The target, a rhodanese domain-containing protein from Eubacterium: MSRELKNIEPDELEALLEKNDGNTVLLDIRDKMEIHNEFEDQECVVNIPLKLLPSQLEMLTPFKDKTIVLVCRSGMRASRAQKLLEQEGFTDLRVLRGGVTFWEKYKNS

The starting binder, a nanobody: QVQLQESGGGLVQAGGSLRLSCAAAGRSVSSYAMGWFRQAPGKEREFVGTMSRLGGYTYYADSVKGRFIISRDNAKNTVYLQMNSLKPEDTAVYYCAAGLRWTADEDLYGYWGQGTQVTVSS

Computed backbone of the complex, before any changes:
Amino acid sequence: MSRELKNIEPDELEALLEKNDGNTVLLDIRDKMEIHNEFEDQECVVNIPLKLLPSQLEMLTPFKDKTIVLVCRSGMRASRAQKLLEQEGFTDLRVLRGGVTFWEKYKNS
Amino acid sequence: QVQLQESGGGLVQAGGSLRLSCAAAGRSVSSYAMGWFRQAPGKEREFVGTMSRLGGYTYYADSVKGRFIISRDNAKNTVYLQMNSLKPEDTAVYYCAAGLRWTADEDLYGYWGQGTQVTVSS
Repeated sequence: MSRELKNIEPDELEALLEKNDGNTVLLDIRDKMEIHNEFEDQECVVNIPLKLLPSQLEMLTPFKDKTIVLVCRSGMRASRAQKLLEQEGFTDLRVLRGGVTFWEKYKNS
Repeated sequence: QVQLQESGGGLVQAGGSLRLSCAAAGRSVSSYAMGWFRQAPGKEREFVGTMSRLGGYTYYADSVKGRFIISRDNAKNTVYLQMNSLKPEDTAVYYCAAGLRWTADEDLYGYWGQGTQVTVSS
């Protein structure tokens, strides 16, 4: 049975990133045309477009025991990625609420 | 804007080794994830390997795992591809590429070198 989706608010994500303990990975599932300079201060921002995620799962193997924060434009695609990764044994998956849109609004406030 | 130039290609016998260099100008390689790709005659360009911006993460295509190693030297503004145990099927033009994201997806690399030819003979 799929677990309920877990979200993370922008301020909660900022707090996790400030820990800088290597335990948080950002997985951006957007396509090329959607990507801008978001998160450019972070080393581990992995970008796998949602449609390629099933074929590129091996790239995420080092992060199975970490917190993976799923990022898309507004949050809807992230739910599909979360379900796929849960089935593949990833256990700490969180969806950035409102996606990049809310994150940028939060960072600019 | 970063400009990339590969060098170090050439002819090598199977089982041999070669180190490719990717020299950058205009911007520091430390601002980018760095990828290596290759294209054999008549084939689509394929992913070889990638290294994250600070070098903490690497990922390689299955066909080269254990034989190829990406490294970077920020003081020389250069990224390297060490190729060991070369096989004739490694014959290709090798390209380095720079992007803002650690990824195997060539579409997300915005800056590319001109390529260097590697030929592995039996």

Residues are numbered sequentially along each chain, without an antibody numbering scheme. The site on the target combines a strand (Val45, Val46, Asn47), nearby nonpolar residues (Ile35, Cys44, Met59, Phe63) and charged ones (Asp28, Arg30, Lys32, Glu38, Glu43, Glu58). The nanobody meets it mainly through its CDR2 and CDR3 loops.

All structures and binding effects here are computed, not measured, and may be mistaken. Each trial modifies the reference, the best design so far, and is compared with it.

## Trial 1: W102Y

Problem: The binder's Trp102, in CDR3, rests against target Val46, Met59 and Phe63, and its backbone hydrogen-bonds to that of Asn47. How does W102Y look for binding?

Solution: Poor; predicted binding deteriorates sharply. No reliable bound arrangement emerges. Tyrosine is aromatic but smaller than tryptophan, so it probably covers this nonpolar patch less well.

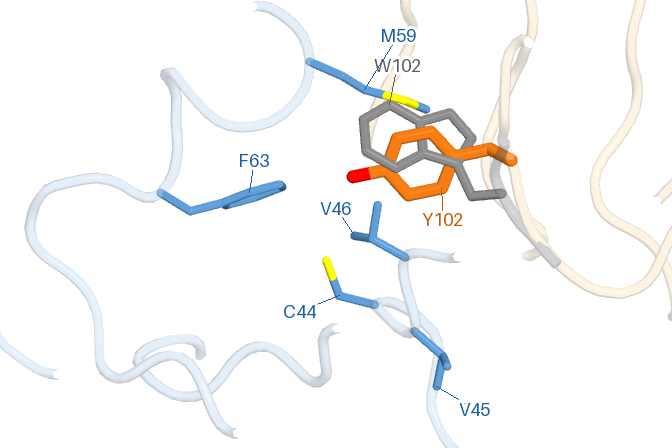
W102Y overlaid on the reference pose, with the old side chain gray, the new one orange, and target residues including Val46, Met59 and Phe63 blue. Each close-up shows one of several predicted models, with close polar atoms joined by dashes; the text follows the consensus of the predictions, so the two can differ.

## Trial 2: R101K+D107S

Problem: In CDR3, Arg101 forms salt bridges with target Asp28 and Glu38, while the binder's Asp107 contacts target Lys32. Is binding impaired by R101K+D107S?

Solution: Yes, severely, in the prediction, and the binder cannot be placed with confidence. Lysine keeps the charge but lacks arginine's broad hydrogen-bonding tip, and serine removes a negative charge. Either substitution could be responsible.

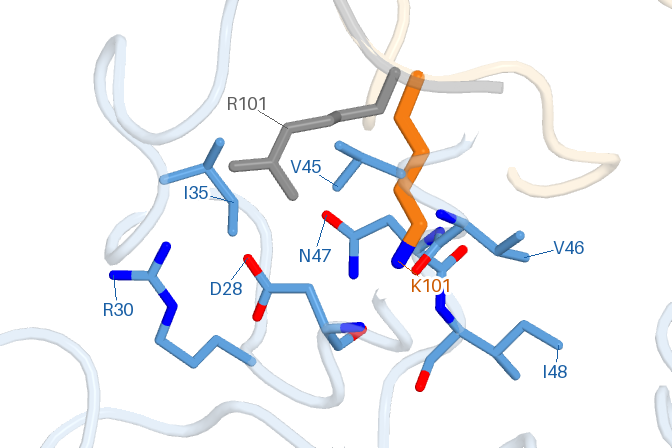
R101K overlaid on the reference pose, near target Asp28, Arg30 and Ile35.

## Trial 3: G56I

Problem: Gly56, in CDR2, only grazes target Glu43. What does G56I do to the binder's affinity?

Solution: Nothing meaningful; computed affinity holds about steady, and the substitution is not kept. Ile56 reaches target Asn20 and Glu43, and the binder's Ser52 and Tyr57 gain hydrogen bonds. In CDR3, however, Arg101 loses its salt bridge to target Glu38, and Trp102 its backbone bond to target Asn47. The gains and losses may cancel.

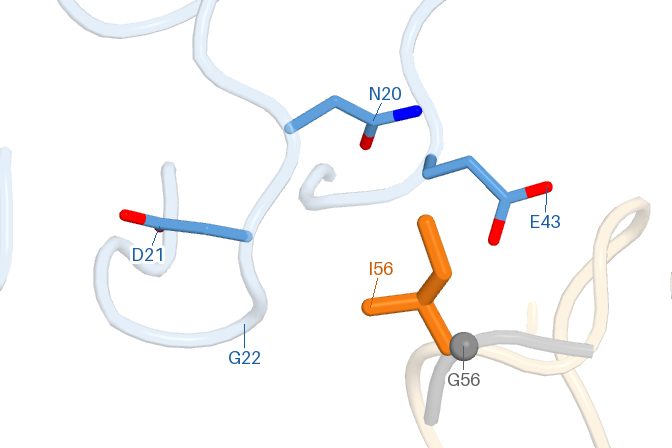
G56I near target Asn20 and Glu43, with the reference overlaid on the new pose.

## Trial 4: Y59R+L108I

Problem: Tyr59, in CDR2, lies against target Glu58 and Met59. Leu108, in CDR3, touches target Lys32 and Asn47. Would Y59R+L108I be worth keeping?

Solution: No, predicted binding declines steeply, leaving no dependable pose. Arginine might seem suited to Glu58, but it sacrifices an aromatic face, while isoleucine branches closer to the backbone than leucine. Both could disturb packing, and this trial cannot separate them.

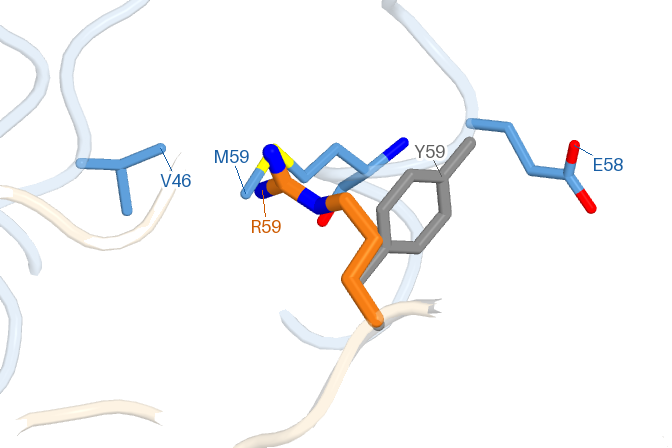
Y59R overlaid on the reference pose, near target Val46, Glu58 and Met59.

## Trial 5: D107S

Problem: The binder's Asp107 contacts only target Lys32. Does D107S alone cost us anything in binding?

Solution: Yes, much of the predicted binding is lost, along with any convincing pose. Although no salt bridge is modelled here, aspartate's negative charge may complement the lysine in a way that short, neutral serine cannot. This substitution could account for Trial 2, so the effect of R101K remains unknown.

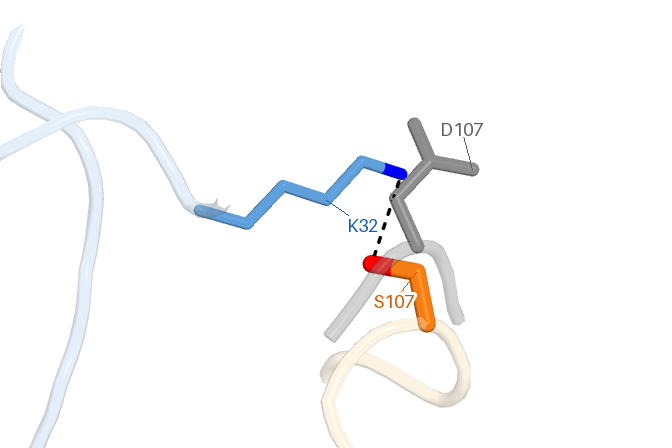
D107S beside target Lys32.

## Trial 6: R101L

Problem: Besides its salt bridges, the binder's Arg101 hydrogen-bonds to the backbone of target Glu38 and lies along Ile35, Val45 and Asn47, near the like-charged Arg30. Does R101L leave binding unchanged?

Solution: No, computed binding goes far down, and no trustworthy complex results. Leucine offers nonpolar contact and avoids repulsion from Arg30, but apparently cannot replace arginine's reach, charge and hydrogen bonds.

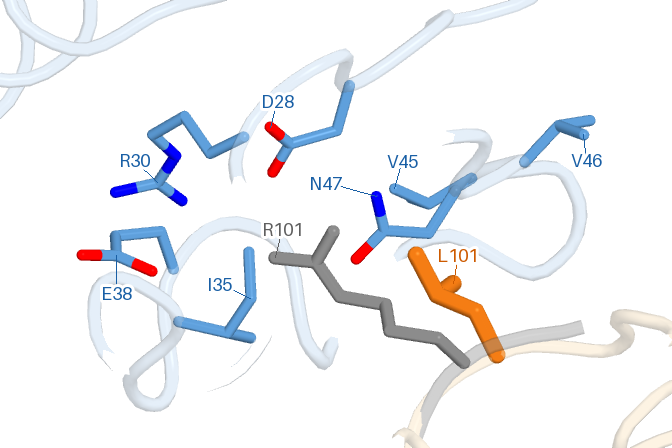
R101L overlaid on the reference pose, among target Asp28, Arg30, Ile35 and Glu38.

## Trial 7: G56R

Problem: The binder's Gly56 sits just within reach of the target's acidic Glu43. How does G56R look for binding?

Solution: Poor; modelled binding deteriorates greatly. With no reliable pose, contacts cannot explain why. Isoleucine is tolerated here, so the difficulty may be arginine's length or charge more than the loss of glycine. A nearby opposite charge does not guarantee a useful pairing.

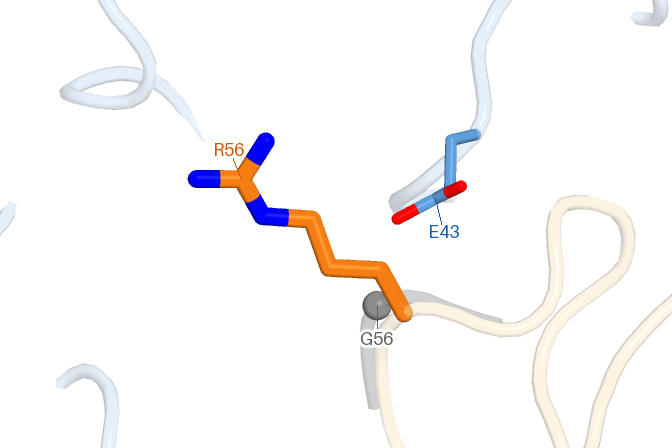
G56R overlaid on the reference pose, beside target Glu43.

## Trial 8: S52R+W102Y

Problem: Ser52, in CDR2, touches target Glu43, and the binder's Trp102 covers target Val46, Met59 and Phe63. Is binding impaired by S52R+W102Y?

Solution: Yes, it is predicted to be heavily impaired, and the binder's placement becomes uncertain. W102Y is already damaging alone, so we learn only that S52R does not rescue it.

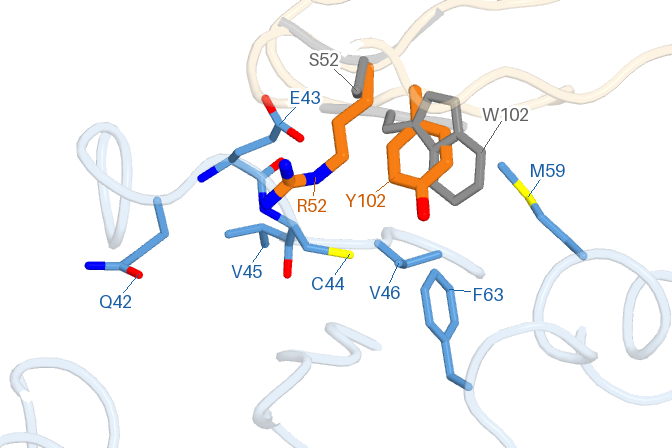
S52R+W102Y overlaid on the reference pose, near target Glu43, Val46, Met59 and Phe63.

## Trial 9: Y57S

Problem: Tyr57, in CDR2, leans on target Cys44 and Phe63. What does Y57S do to affinity?

Solution: It lowers the expected affinity drastically, with no well-defined pose remaining. Serine retains a hydroxyl but has no ring, suggesting that tyrosine's reach and aromatic surface matter against these nonpolar residues.

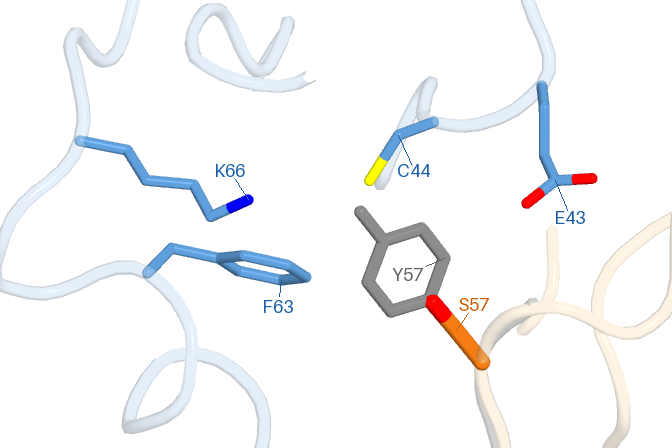
Y57S overlaid on the reference pose, near target Cys44 and Phe63.

## Trial 10: L108F

Problem: The reference is still the starting design, whose Leu108 meets target Lys32 and Asn47. If L108F were adopted, would it be worth keeping?

Solution: Yes, predicted binding improves, and this becomes the reference. Phe108 keeps both contacts and adds target Ile35 and Pro49, so the larger ring probably covers nonpolar surface that leucine misses. The binder's Arg101 loses its salt bridge to target Glu38, which suggests that this pairing is dispensable.

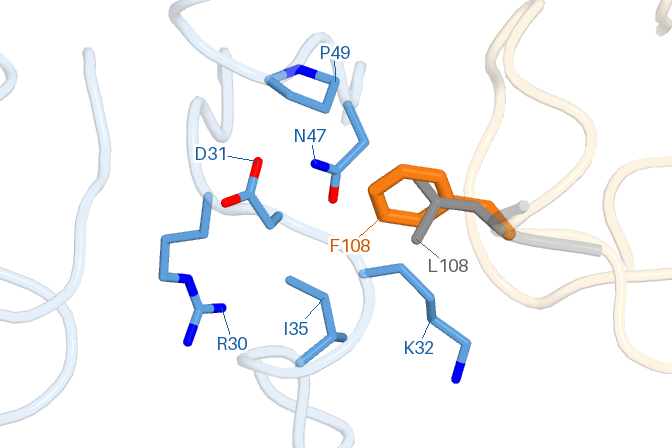
L108F among target Lys32, Ile35, Asn47 and Pro49.

## Trial 11: R101Y

Problem: The binder's Arg101 now forms a salt bridge with target Asp28 and hydrogen-bonds to Asn47 and the Glu38 backbone. Does R101Y cost us anything?

Solution: Yes, a great deal of modelled binding is lost. Tyr101 hydrogen-bonds to target Asp28 and still touches Ile35, Val45 and Asn47, but arginine's salt bridge and other hydrogen bonds are gone. Elsewhere, the binder's Arg53 gains contacts, while Leu54 loses its backbone bond to target Glu43 and Phe108 leaves target Pro49. As with leucine, packing seems a poor replacement for arginine's charged network.

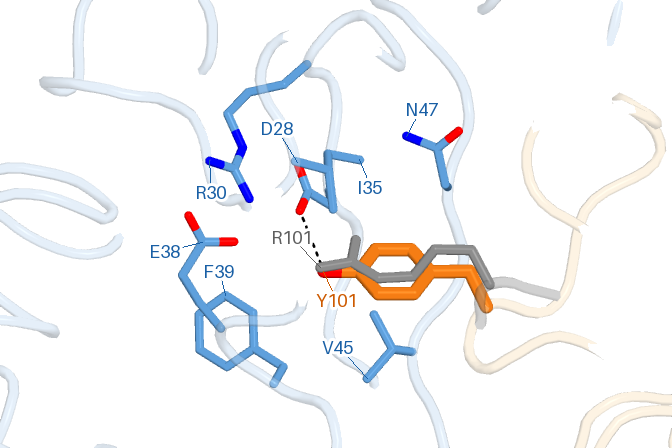
R101Y among target Asp28, Ile35, Glu38 and Asn47.

## Trial 12: T103N

Problem: Thr103, in CDR3, rests on target Asn47 and hydrogen-bonds to its backbone. Does T103N leave binding unchanged?

Solution: No, predicted binding drops sharply. Asn103 keeps the hydrogen bond but loses the packing. The binder's Trp102 also loses its backbone bond to Asn47, and Phe108 its contact with target Ile35, although Arg101 regains the bridge to target Glu38. Threonine's compact, branched side chain may help hold CDR3 against the strand.

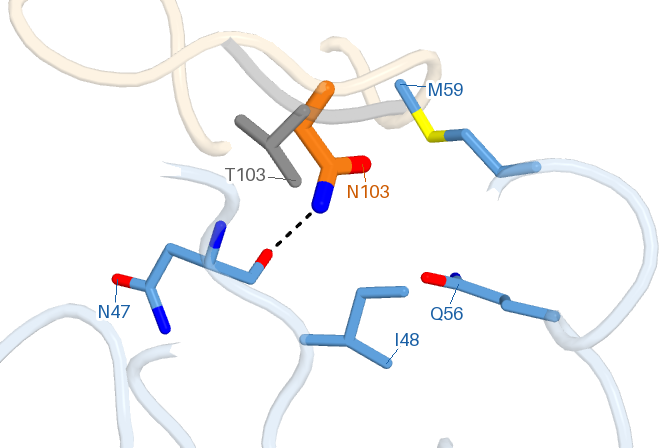
T103N near target Asn47, Ile48, Gln56 and Met59.

## Trial 13: L54Y+R101Y

Problem: Leu54, in CDR2, touches target Glu43 and bonds to it through its own backbone, while the binder's Arg101 pairs with target Asp28. How does L54Y+R101Y look for binding?

Solution: Poor; computed binding deteriorates, though less than with R101Y alone. Tyr54 touches Glu43 without the backbone bond, and Tyr101 again hydrogen-bonds to Asp28. The binder's Tyr57 reaches target Pro62, and Trp102 adds a backbone bond to target Val45. L54Y seems to soften the loss of arginine, perhaps through these shifts.

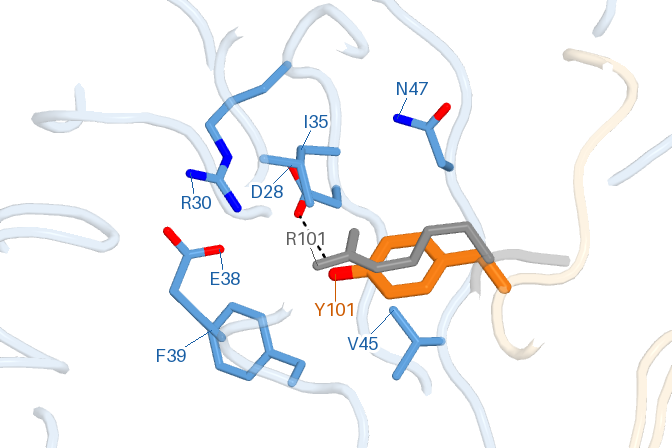
The R101Y part of the pair, near target Asp28, Ile35, Val45 and Asn47.

## Trial 14: S52F

Problem: The binder's small, polar Ser52 contacts target Glu43. Is binding impaired by S52F?

Solution: Not at all; predicted binding is enhanced, and S52F joins L108F in the reference. Phe52 settles against target Cys44 and Phe63, plausibly extending the nonpolar cluster around the binder's Tyr57 and Trp102. Tyr57 adds contact with target Pro62, and Trp102 a backbone bond to target Val45. These gains apparently outweigh the hydrogen bonds lost from the binder's Arg53 and Leu54 to target Asp41 and Glu43.

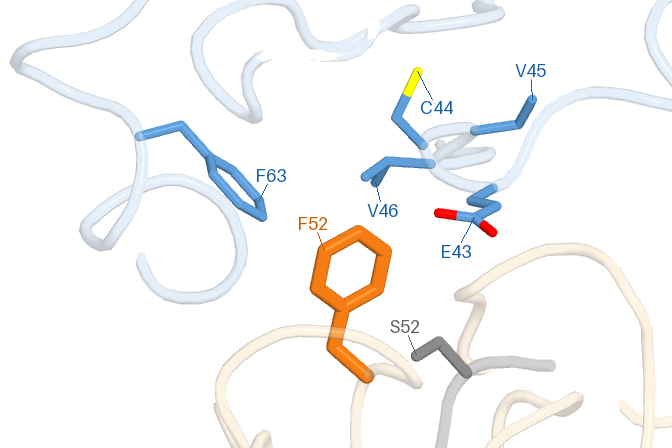
S52F near target Glu43, Cys44, Val46 and Phe63.

## Trial 15: R101A+A104G

Problem: The binder's Arg101 retains its bonds to target Asp28, Glu38 and Asn47. Ala104, also in CDR3, only brushes target Gln56 and Met59. What does R101A+A104G do to affinity?

Solution: It lowers computed affinity greatly, and no credible pose is found. Removing arginine is the likelier cause, given the earlier substitutions there, but glycine could also loosen the loop. Neither is tested alone.

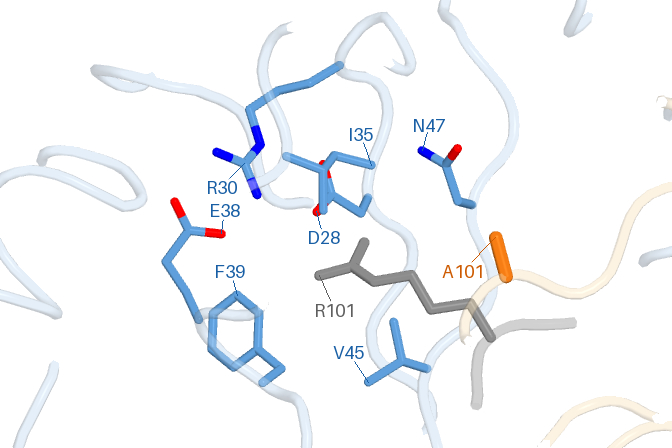
R101A among target Asp28, Ile35, Glu38 and Asn47.

## Trial 16: A33D+L54I

Problem: Ala33, in CDR1, makes no consistent target contact, and the binder's Leu54 lies against target Glu43. Would A33D+L54I be worth keeping?

Solution: Yes, modelled binding improves, and both substitutions enter the reference. Asp33 just skims target Val45, Ile54 keeps the Glu43 contact, and the binder's Phe52 now also reaches target Val46. The loops may seat a little differently, but these small changes do not clearly explain the gain or show which substitution provides it.

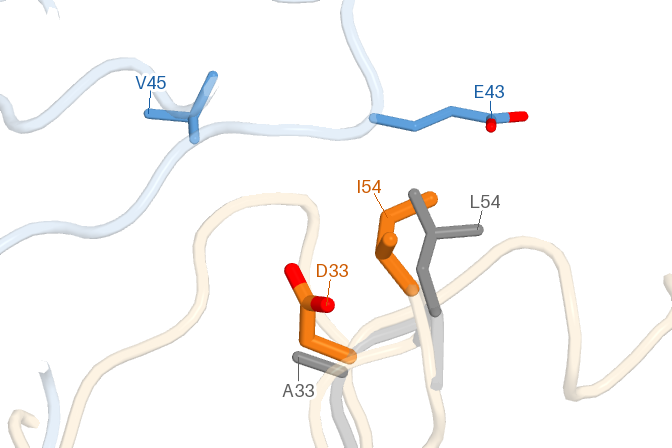
A33D+L54I near target Glu43 and Val45.

## Trial 17: Y59M

Problem: The binder's Tyr59 now rests on just the target's Met59, in a helix. Does Y59M cost us anything in binding?

Solution: Yes, the predicted loss is large. The new methionine touches the same target residue, so the contacts offer no explanation. A broad, rigid ring may give support that a flexible chain cannot, which would also fit the trial containing Y59R.

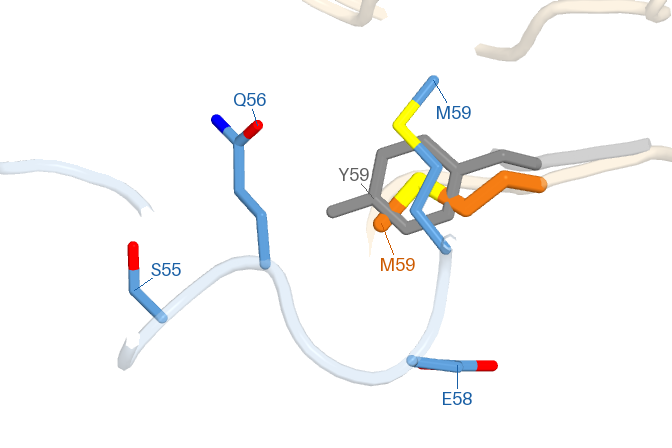
The binder's Y59M near target Ser55, Gln56, Glu58 and Met59.

## Trial 18: T50P

Problem: Thr50, in CDR2, makes only glancing contact with target Met59. Does T50P leave binding unchanged?

Solution: No, expected binding falls steeply, and the pose becomes unreliable. Proline restricts the backbone and removes its hydrogen-bond donor, so it may distort the structure supporting CDR2.

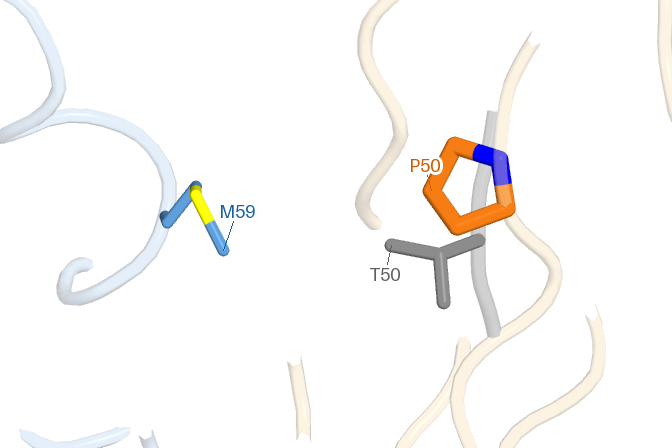
T50P near target Met59.

## The final design

The best design carries A33D+S52F+L54I+L108F. Its interface is modelled with confidence, and it is predicted to bind far better than the start.

Its sequence: QVQLQESGGGLVQAGGSLRLSCAAAGRSVSSYDMGWFRQAPGKEREFVGTMFRIGGYTYYADSVKGRFIISRDNAKNTVYLQMNSLKPEDTAVYYCAAGLRWTADEDFYGYWGQGTQVTVSS

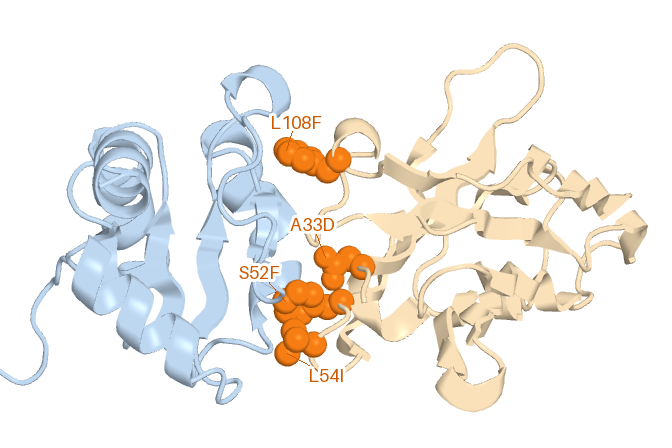
The final complex, with the target pale blue, the binder pale orange and the side chains that differ from the start as orange spheres.

What does this target want from a binder? The predictions favor a CDR3 laid along the target's Val45 to Asn47 strand. The binder's Arg101 supplies a long, positive side chain for target Asp28, and Trp102 supplies backbone hydrogen bonds and a large ring for target Val46, Met59 and Phe63. Threonine is preferred at binder position 103, aspartate at 107 beside target Lys32, and phenylalanine at 108 against target Ile35.

In CDR2, the predictions favor aromatic rings at 52, 57 and 59, spanning the target's nonpolar surface around Cys44, Met59 and Phe63. The binder's Asp33 and Ile54 are supported only as a pair.

They argue against shrinking or removing those interface rings, trading Arg101 or Asp107 for a neutral residue, placing arginine at binder position 56 just because an acid is near, and putting proline at 50. The clearest predicted gains come from keeping the polar anchors while adding aromatic contact with the nonpolar surface beside them.